# Fitting a minibinder to a helix-and-strand face of acetolactate synthase

Phe69 is the first residue to find on this target. It sits on a helix of acetolactate synthase from Roseovarius, and its aromatic ring offers a broad nonpolar surface, extended by Val72, Met73 and Val119. Acids surround it: Glu66, Asp70, Glu121 and Glu134. Trp132 lies near the chain's end.

Target sequence: MGRAAALTGVWLFCGTVGASGQAALPELLPLPSGGVAHLHETLSDRPGPGLIYRFRFVQDGFEVTEGGFDAVMSDLQYLCDSYAVPRLPSVGPQPDQVVISLAGAKTVFGEPTPGVAQVFEAFRVENGVCIWEEF

The binder is a 67-residue minibinder that meets this face with two strands and a helix.

Starting binder sequence: MYRVYGSLKIDVDGVILRLQRLIDEDTGDPVVRVSQEGSEPEVTFKAKGDISKALYEALEEFKKEFL

In the starting model, the binder's Leu8, Ile10, Leu19, Leu55 and Tyr56 all touched Phe69. The backbones of its Lys9 and Asp11 paired with the target's Phe120 and Gln118, and its Arg21 formed a salt bridge with Asp70. Nothing here was measured in a laboratory: structures and outcomes alike were computed, each effect being called from a structure prediction model's view of the interface.

1. The first design carried Q20E and R21F, both on the binder's second strand, and together they were expected to lower affinity for the target by a wide margin. The running best stayed the starting design. There, Arg21 bridged Asp70 and touched Met73, while Gln20 had no steady contact. The variant's placement was too uncertain to read new contacts, but phenylalanine cannot replace arginine's charge beside Asp70, which may have contributed.

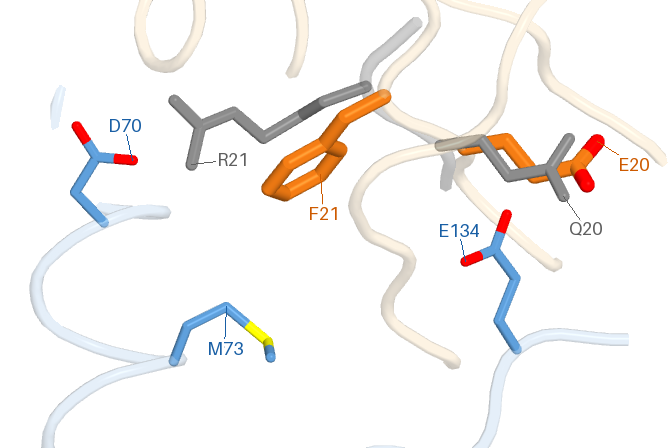
R21F and Q20E on the binder, with the old side chains in gray, the new ones in orange and target residues Asp70, Met73 and Glu134 in blue. Only one of the repeated predictions is pictured each time, with dashes for its possible hydrogen bonds; some don't hold up in repeat predictions, and the text doesn't count them.

2. For the variant with L8V and R21I, the predicted strength of binding shrank greatly against the running best, which was kept. Leu8, on the first strand, had rested against Phe69, Val72, Met73 and Val119; Arg21 had again supplied the bridge to Asp70. The model gave no dependable position for the variant. Losing a positive charge next to Asp70 is a plausible cause, though the two changes cannot be separated.

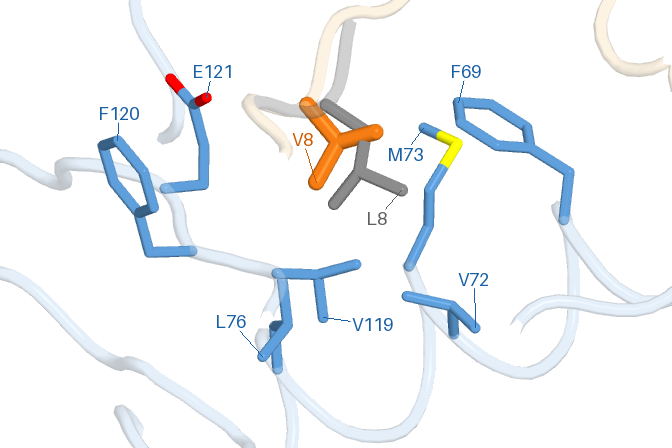
L8V on the binder's first strand, shown with target residues Phe69, Val72, Met73, Leu76, Val119, Phe120 and Glu121.

3. I16R with Y56F seemed to diminish the predicted affinity, so the running best was unchanged. Ile16, on the second strand, had covered the target's Phe120; Arg16 found no steady partner. On the helix, Tyr56 had touched Val64, Thr65, Glu66 and Phe69, whereas Phe56 kept only Glu66. Binder Ser52 also lost hydrogen bonds to the backbones of Glu66 and Phe69. A charged side chain probably suits the aromatic Phe120 less well than isoleucine does.

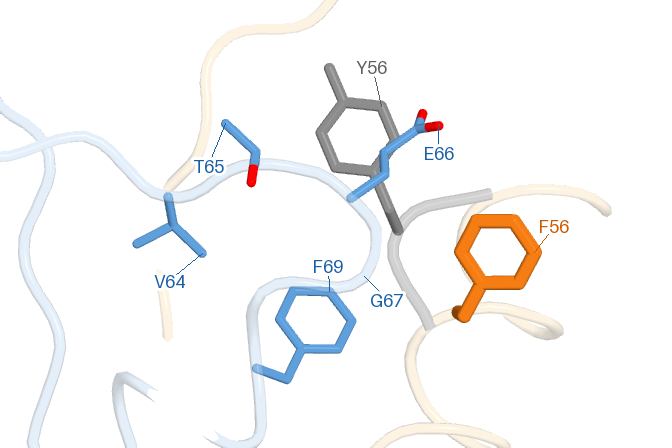
Y56F on the binder's helix, shown with target residues Val64, Thr65, Glu66, Gly67 and Phe69.

4. All told, the G6R variant was predicted to bind the target more strongly, and it became the running best. Gly6, on the first strand, had done little more than graze Trp132. Arg6 lay against Met73 and Trp132 and formed a salt bridge with Glu121. Lys9 also reached Phe135. With only one change made, the gain belongs to G6R, and a positive charge facing an acid is its likely source.

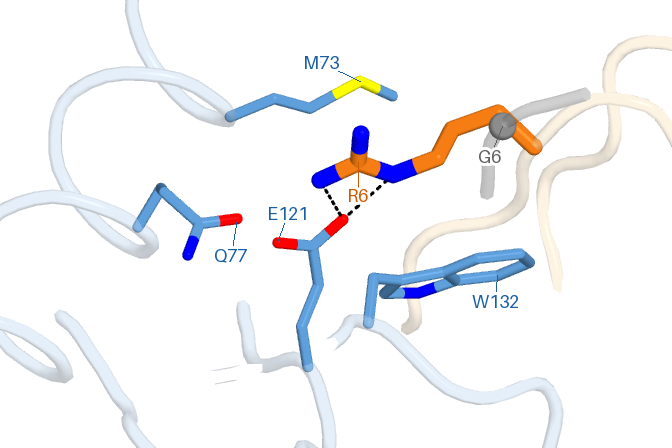
G6R on the binder's first strand, shown with target residues Met73, Gln77, Glu121 and Trp132.

5. R18E and L55F together were expected to lower affinity for the target, and the G6R design remained the running best. Arg18, on the second strand, had bridged Glu134 and hydrogen-bonded to the backbone of Phe135; Glu18 held neither. Phe55, on the helix, still touched Phe69 as Leu55 had. The reversed charge near the target's Glu134 is the likelier problem, though neither change was tested alone.

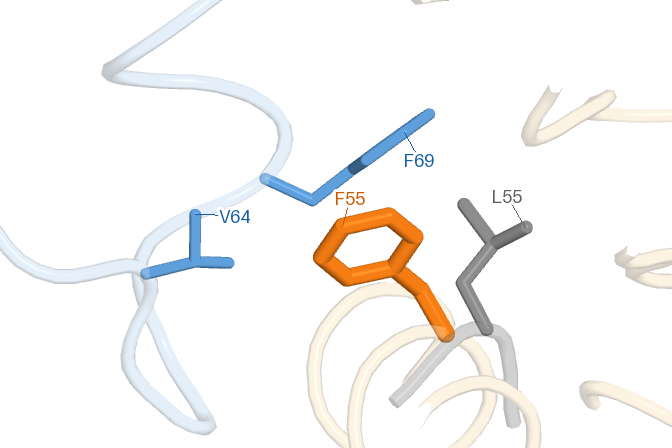
L55F on the binder's helix, shown with target residues Val64 and Phe69.

6. For the L8F and I16M variant, the predicted strength of binding shrank, and the running best was kept. Phe8 held all of Leu8's contacts, with Phe69, Met73, Val119 and Glu121, and Met16 still covered Phe120. Lys53 gained a salt bridge with Glu66, but Lys9 and Arg18 each lost a hydrogen bond to the backbone of Phe135. These contacts do not clearly explain the result.

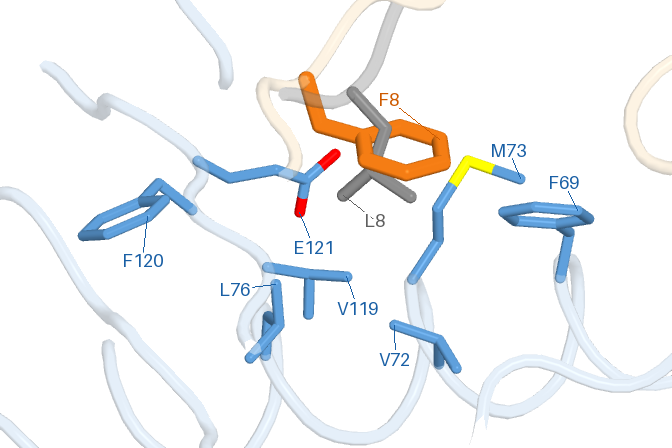
L8F on the binder's first strand, shown with target residues Phe69, Val72, Met73, Leu76, Val119, Phe120 and Glu121.

7. L8N with D11F seemed to diminish the predicted affinity, leaving the running best in place. Asn8 stayed near Val119 and hydrogen-bonded to Glu121, but gave up Phe69 and Met73. Phe11 kept the backbone pairing with Gln118 and added contact with Pro112. Asparagine's polarity is a poor match for the nonpolar surface that Leu8 had covered, which may account for some of the loss.

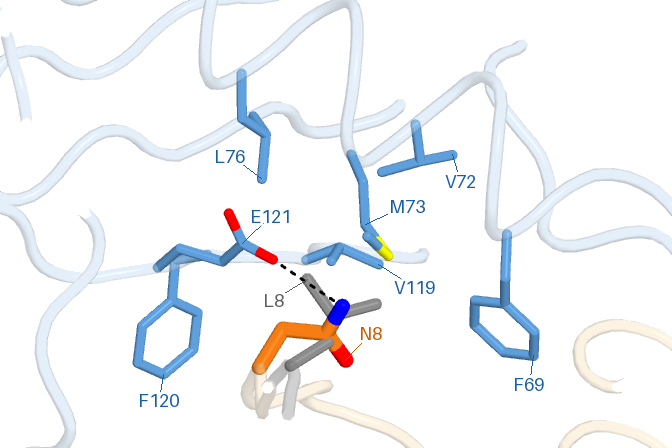
L8N on the binder's first strand, shown with target residues Phe69, Val72, Met73, Leu76, Val119, Phe120 and Glu121.

8. All told, the Q20D and L59G variant was predicted to bind the target more weakly, and the running best did not change. By now Gln20, on the second strand, hydrogen-bonded to Glu134; Asp20 made no steady contact. On the helix, Leu59 had only grazed Val64, and Gly59 reached nothing. Placing a negative charge near Glu134 probably invited repulsion.

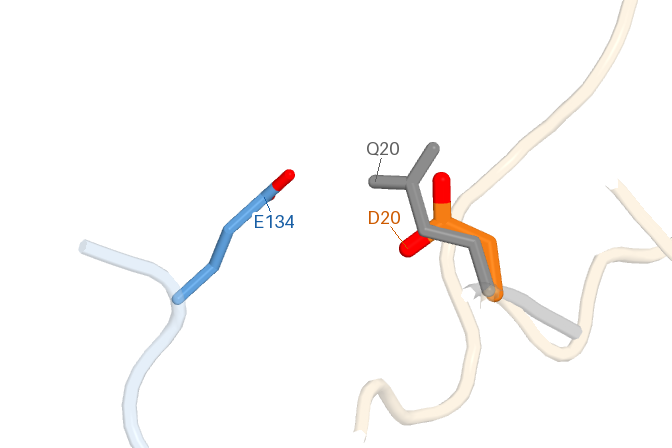
Q20D on the binder's second strand, shown with target residue Glu134.

9. R6I and K9Y together were expected to lower affinity for the target, so the running best still stood. Ile6 kept Met73 but lost Trp132 and the salt bridge with Glu121. Tyr9 preserved the backbone pairing with Phe120 but not the contacts with Phe135. Val4 moved onto Trp132, without apparent compensation. Isoleucine has no charge to offer this acidic neighborhood, a likely part of the cost.

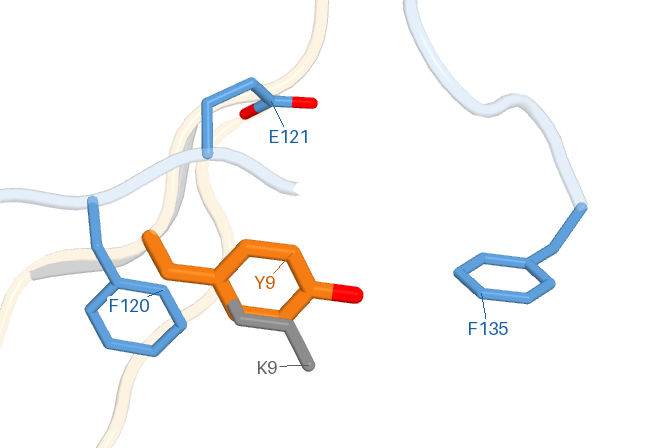
K9Y on the binder's first strand, shown with target residues Phe120, Glu121 and Phe135.

10. For the D11L and Y56L variant, the predicted strength of binding shrank, and the running best was retained. Leu11 kept the backbone pairing with Gln118 and touched Gln118 and Phe120. Leu56 kept Thr65 and Glu66 and met Val64, but lost Phe69. Farther off, Arg6 let go of Glu121 and Trp132. Replacing tyrosine's aromatic ring may have weakened the contact with Phe69.

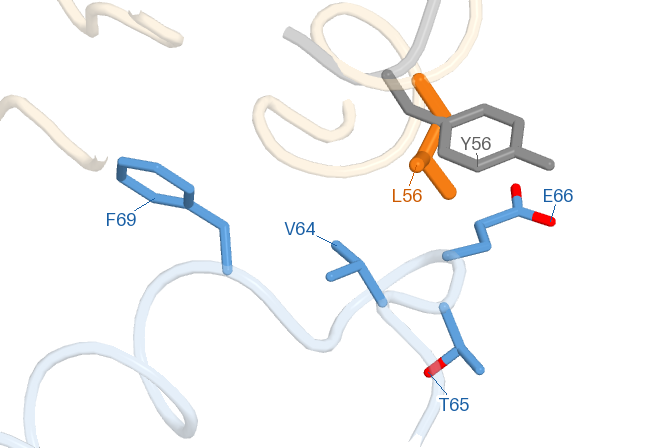
Y56L on the binder's helix, shown with target residues Val64, Thr65, Glu66 and Phe69.

11. R6K with L55G seemed to diminish the predicted affinity, and the running best was again kept. Lys6 retained Met73 but neither Trp132 nor the salt bridge with Glu121, which Lys9 took over. Gly55 left Phe69 without the contact that Leu55 had made. Glycine has no side chain to cover an aromatic ring, so L55G probably contributed.

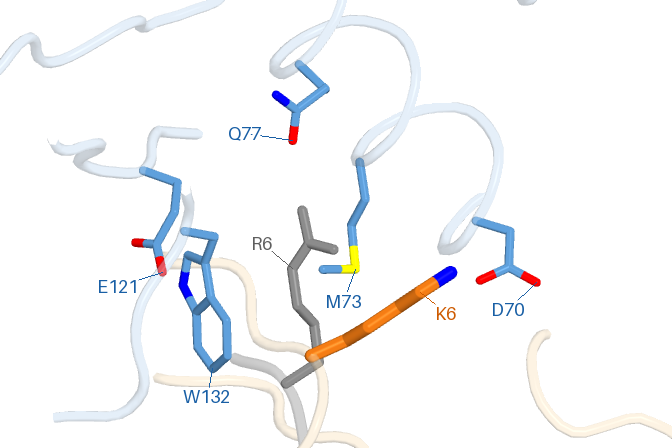
R6K on the binder's first strand, shown with target residues Asp70, Met73, Gln77, Glu121 and Trp132.

12. All told, the K9H and K48M variant was predicted to bind the target more weakly, and the running best remained. His9 kept the backbone pairing with Phe120, and its own backbone hydrogen-bonded to Glu121, but it lost Phe135. Arg6 lost its salt bridge with Glu121. Residue 48, in a loop, had no steady target contact before or after. The contacts do not single out a cause.

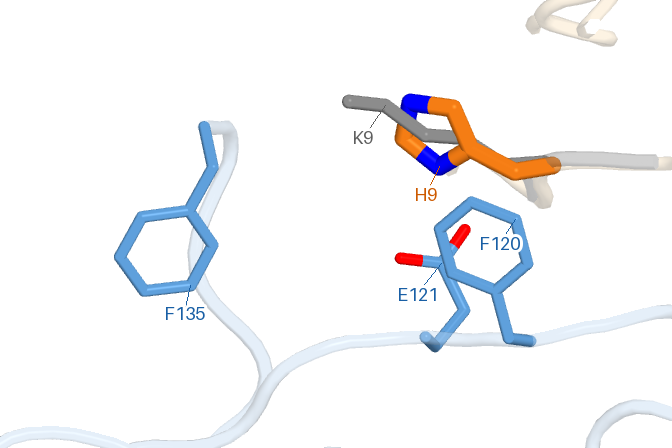
K9H on the binder's first strand, shown with target residues Phe120, Glu121 and Phe135.

13. S7A and K9N together were expected to raise affinity for the target, and this design became the running best. Ala7 still touched Trp132, but Ser7's hydrogen bonds to Trp132 and Glu134 were gone. Asn9 kept the backbone pairing with Phe120 and gave up Phe135 for a hydrogen bond to Glu121. Arg6 lost its bridge to Glu121 while Arg18 gained one. Asparagine's small, polar side chain may suit Glu121, but the two changes were not separated.

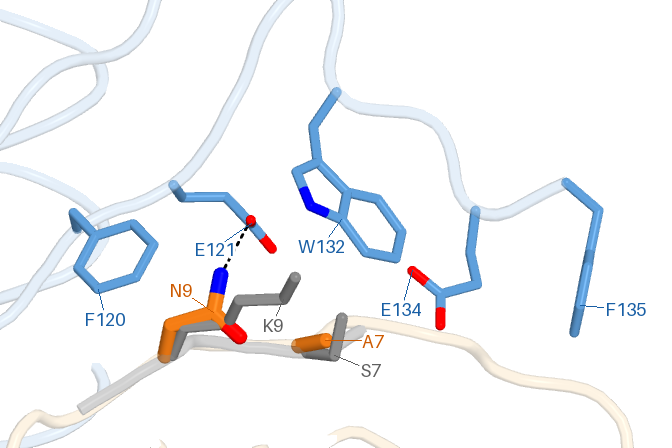
K9N and S7A on the binder's first strand, shown with target residues Phe120, Glu121, Trp132, Glu134 and Phe135.

14. For the G14L and Y56F variant, the predicted strength of binding shrank greatly, so the S7A and K9N design stayed the running best. Gly14, in the loop between the strands, had lain at the edge of Pro112; Tyr56 had touched Val64, Thr65, Glu66 and Phe69. No trustworthy arrangement emerged for the variant, so its contacts cannot explain the drop or divide it between the changes.

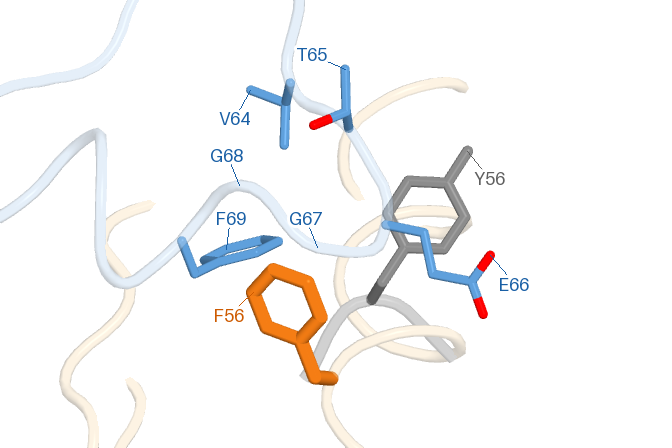
Y56F laid onto the earlier design's pose, shown with target residues Val64, Thr65, Glu66, Gly67, Gly68 and Phe69.

15. R21M with E57H seemed to enhance the predicted affinity, and the pair was carried forward as the running best. Met21 only skimmed Phe69, Asp70 and Met73, but Arg6 took over the salt bridge with Asp70. On the helix, Glu57 had sat close to the like-charged Glu66; His57 hydrogen-bonded to it instead. Removing that repulsion is a reasonable explanation, though R21M may also have helped.

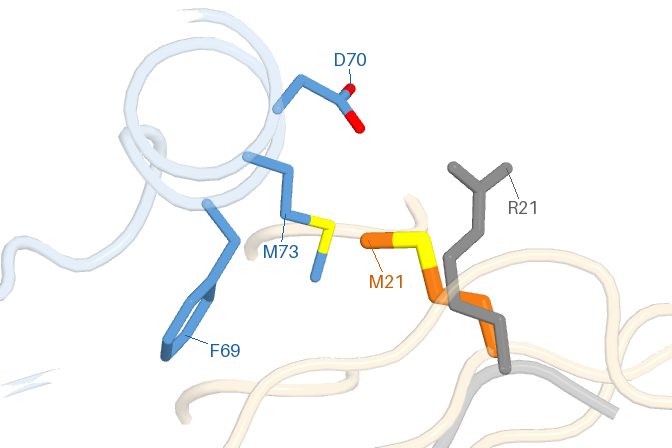
R21M on the binder's second strand, shown with target residues Phe69, Asp70 and Met73.

16. All told, the L8V and L19A variant was predicted to bind the target more strongly, and it became the running best. Val8 kept Phe69 and Met73 but not Val72 or Val119; Ala19 still touched Phe69. Ile10 gained contact with Phe69, and Ser52 exchanged hydrogen bonds to the backbones of Glu66 and Phe69 for one to that of Asp70. Smaller nonpolar side chains may fit better here, but the contacts alone do not prove it.

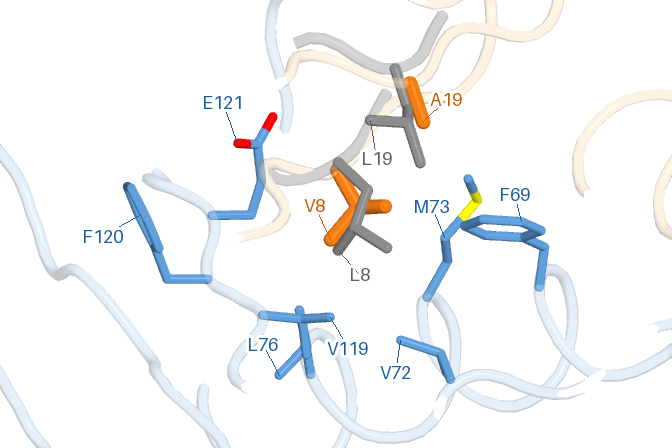
L8V and L19A on the binder's two strands, shown with target residues Phe69, Val72, Met73, Leu76, Val119, Phe120 and Glu121.

That last variant is the overall best, predicted to bind far more strongly than the starting design. It combines G6R, S7A, L8V, K9N, L19A, R21M and E57H.

Final binder sequence: MYRVYRAVNIDVDGVILRAQMLIDEDTGDPVVRVSQEGSEPEVTFKAKGDISKALYHALEEFKKEFL

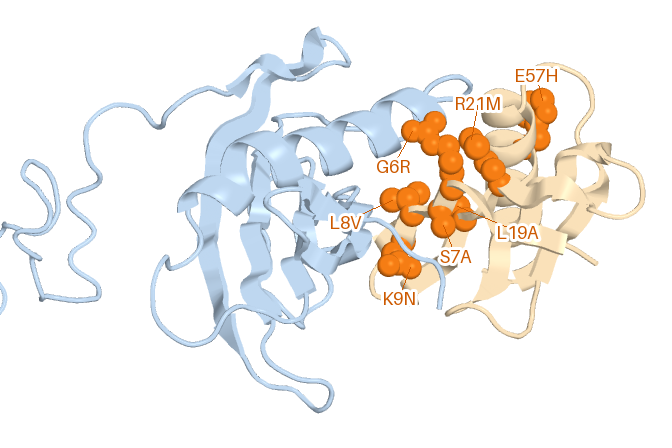
The whole final complex, with the target in pale blue, the binder in pale orange and the side chains that differ from the start as orange spheres.

What this target wants, as far as the predictions favor it, is a nonpolar center with well-placed polar and positive groups around it. Binder positions 8, 10, 19, 55 and 56 cover Phe69. Position 8 favors a nonpolar side chain, but size and setting matter: valine appeared in one losing pair and one winning pair, while phenylalanine and asparagine appeared only in losing ones. Tyrosine is the safest choice at 56, since designs with phenylalanine or leucine there all fell back, though always alongside another change. Isoleucine at 16 suits Phe120.

Arginine at 6 has the clearest support, having been tested alone; it ends up bridging Asp70. Arginine at 18 serves Glu121 and Glu134, and glutamine at 20 also reaches Glu134. Asparagine at 9 and histidine at 57 can hydrogen-bond to Glu121 and Glu66, although each arrived with a partner change. At 21, methionine fared well once Arg6 could reach Asp70, whereas phenylalanine and isoleucine appeared in designs that fell sharply before Arg6 was present.

The predictions advise against adding acids at 18 or 20, facing Glu134, and against trimming 55 to glycine. The backbone pairing of residues 9 and 11 with Phe120 and Gln118 is worth preserving, but it was not enough by itself: several weaker designs kept it too.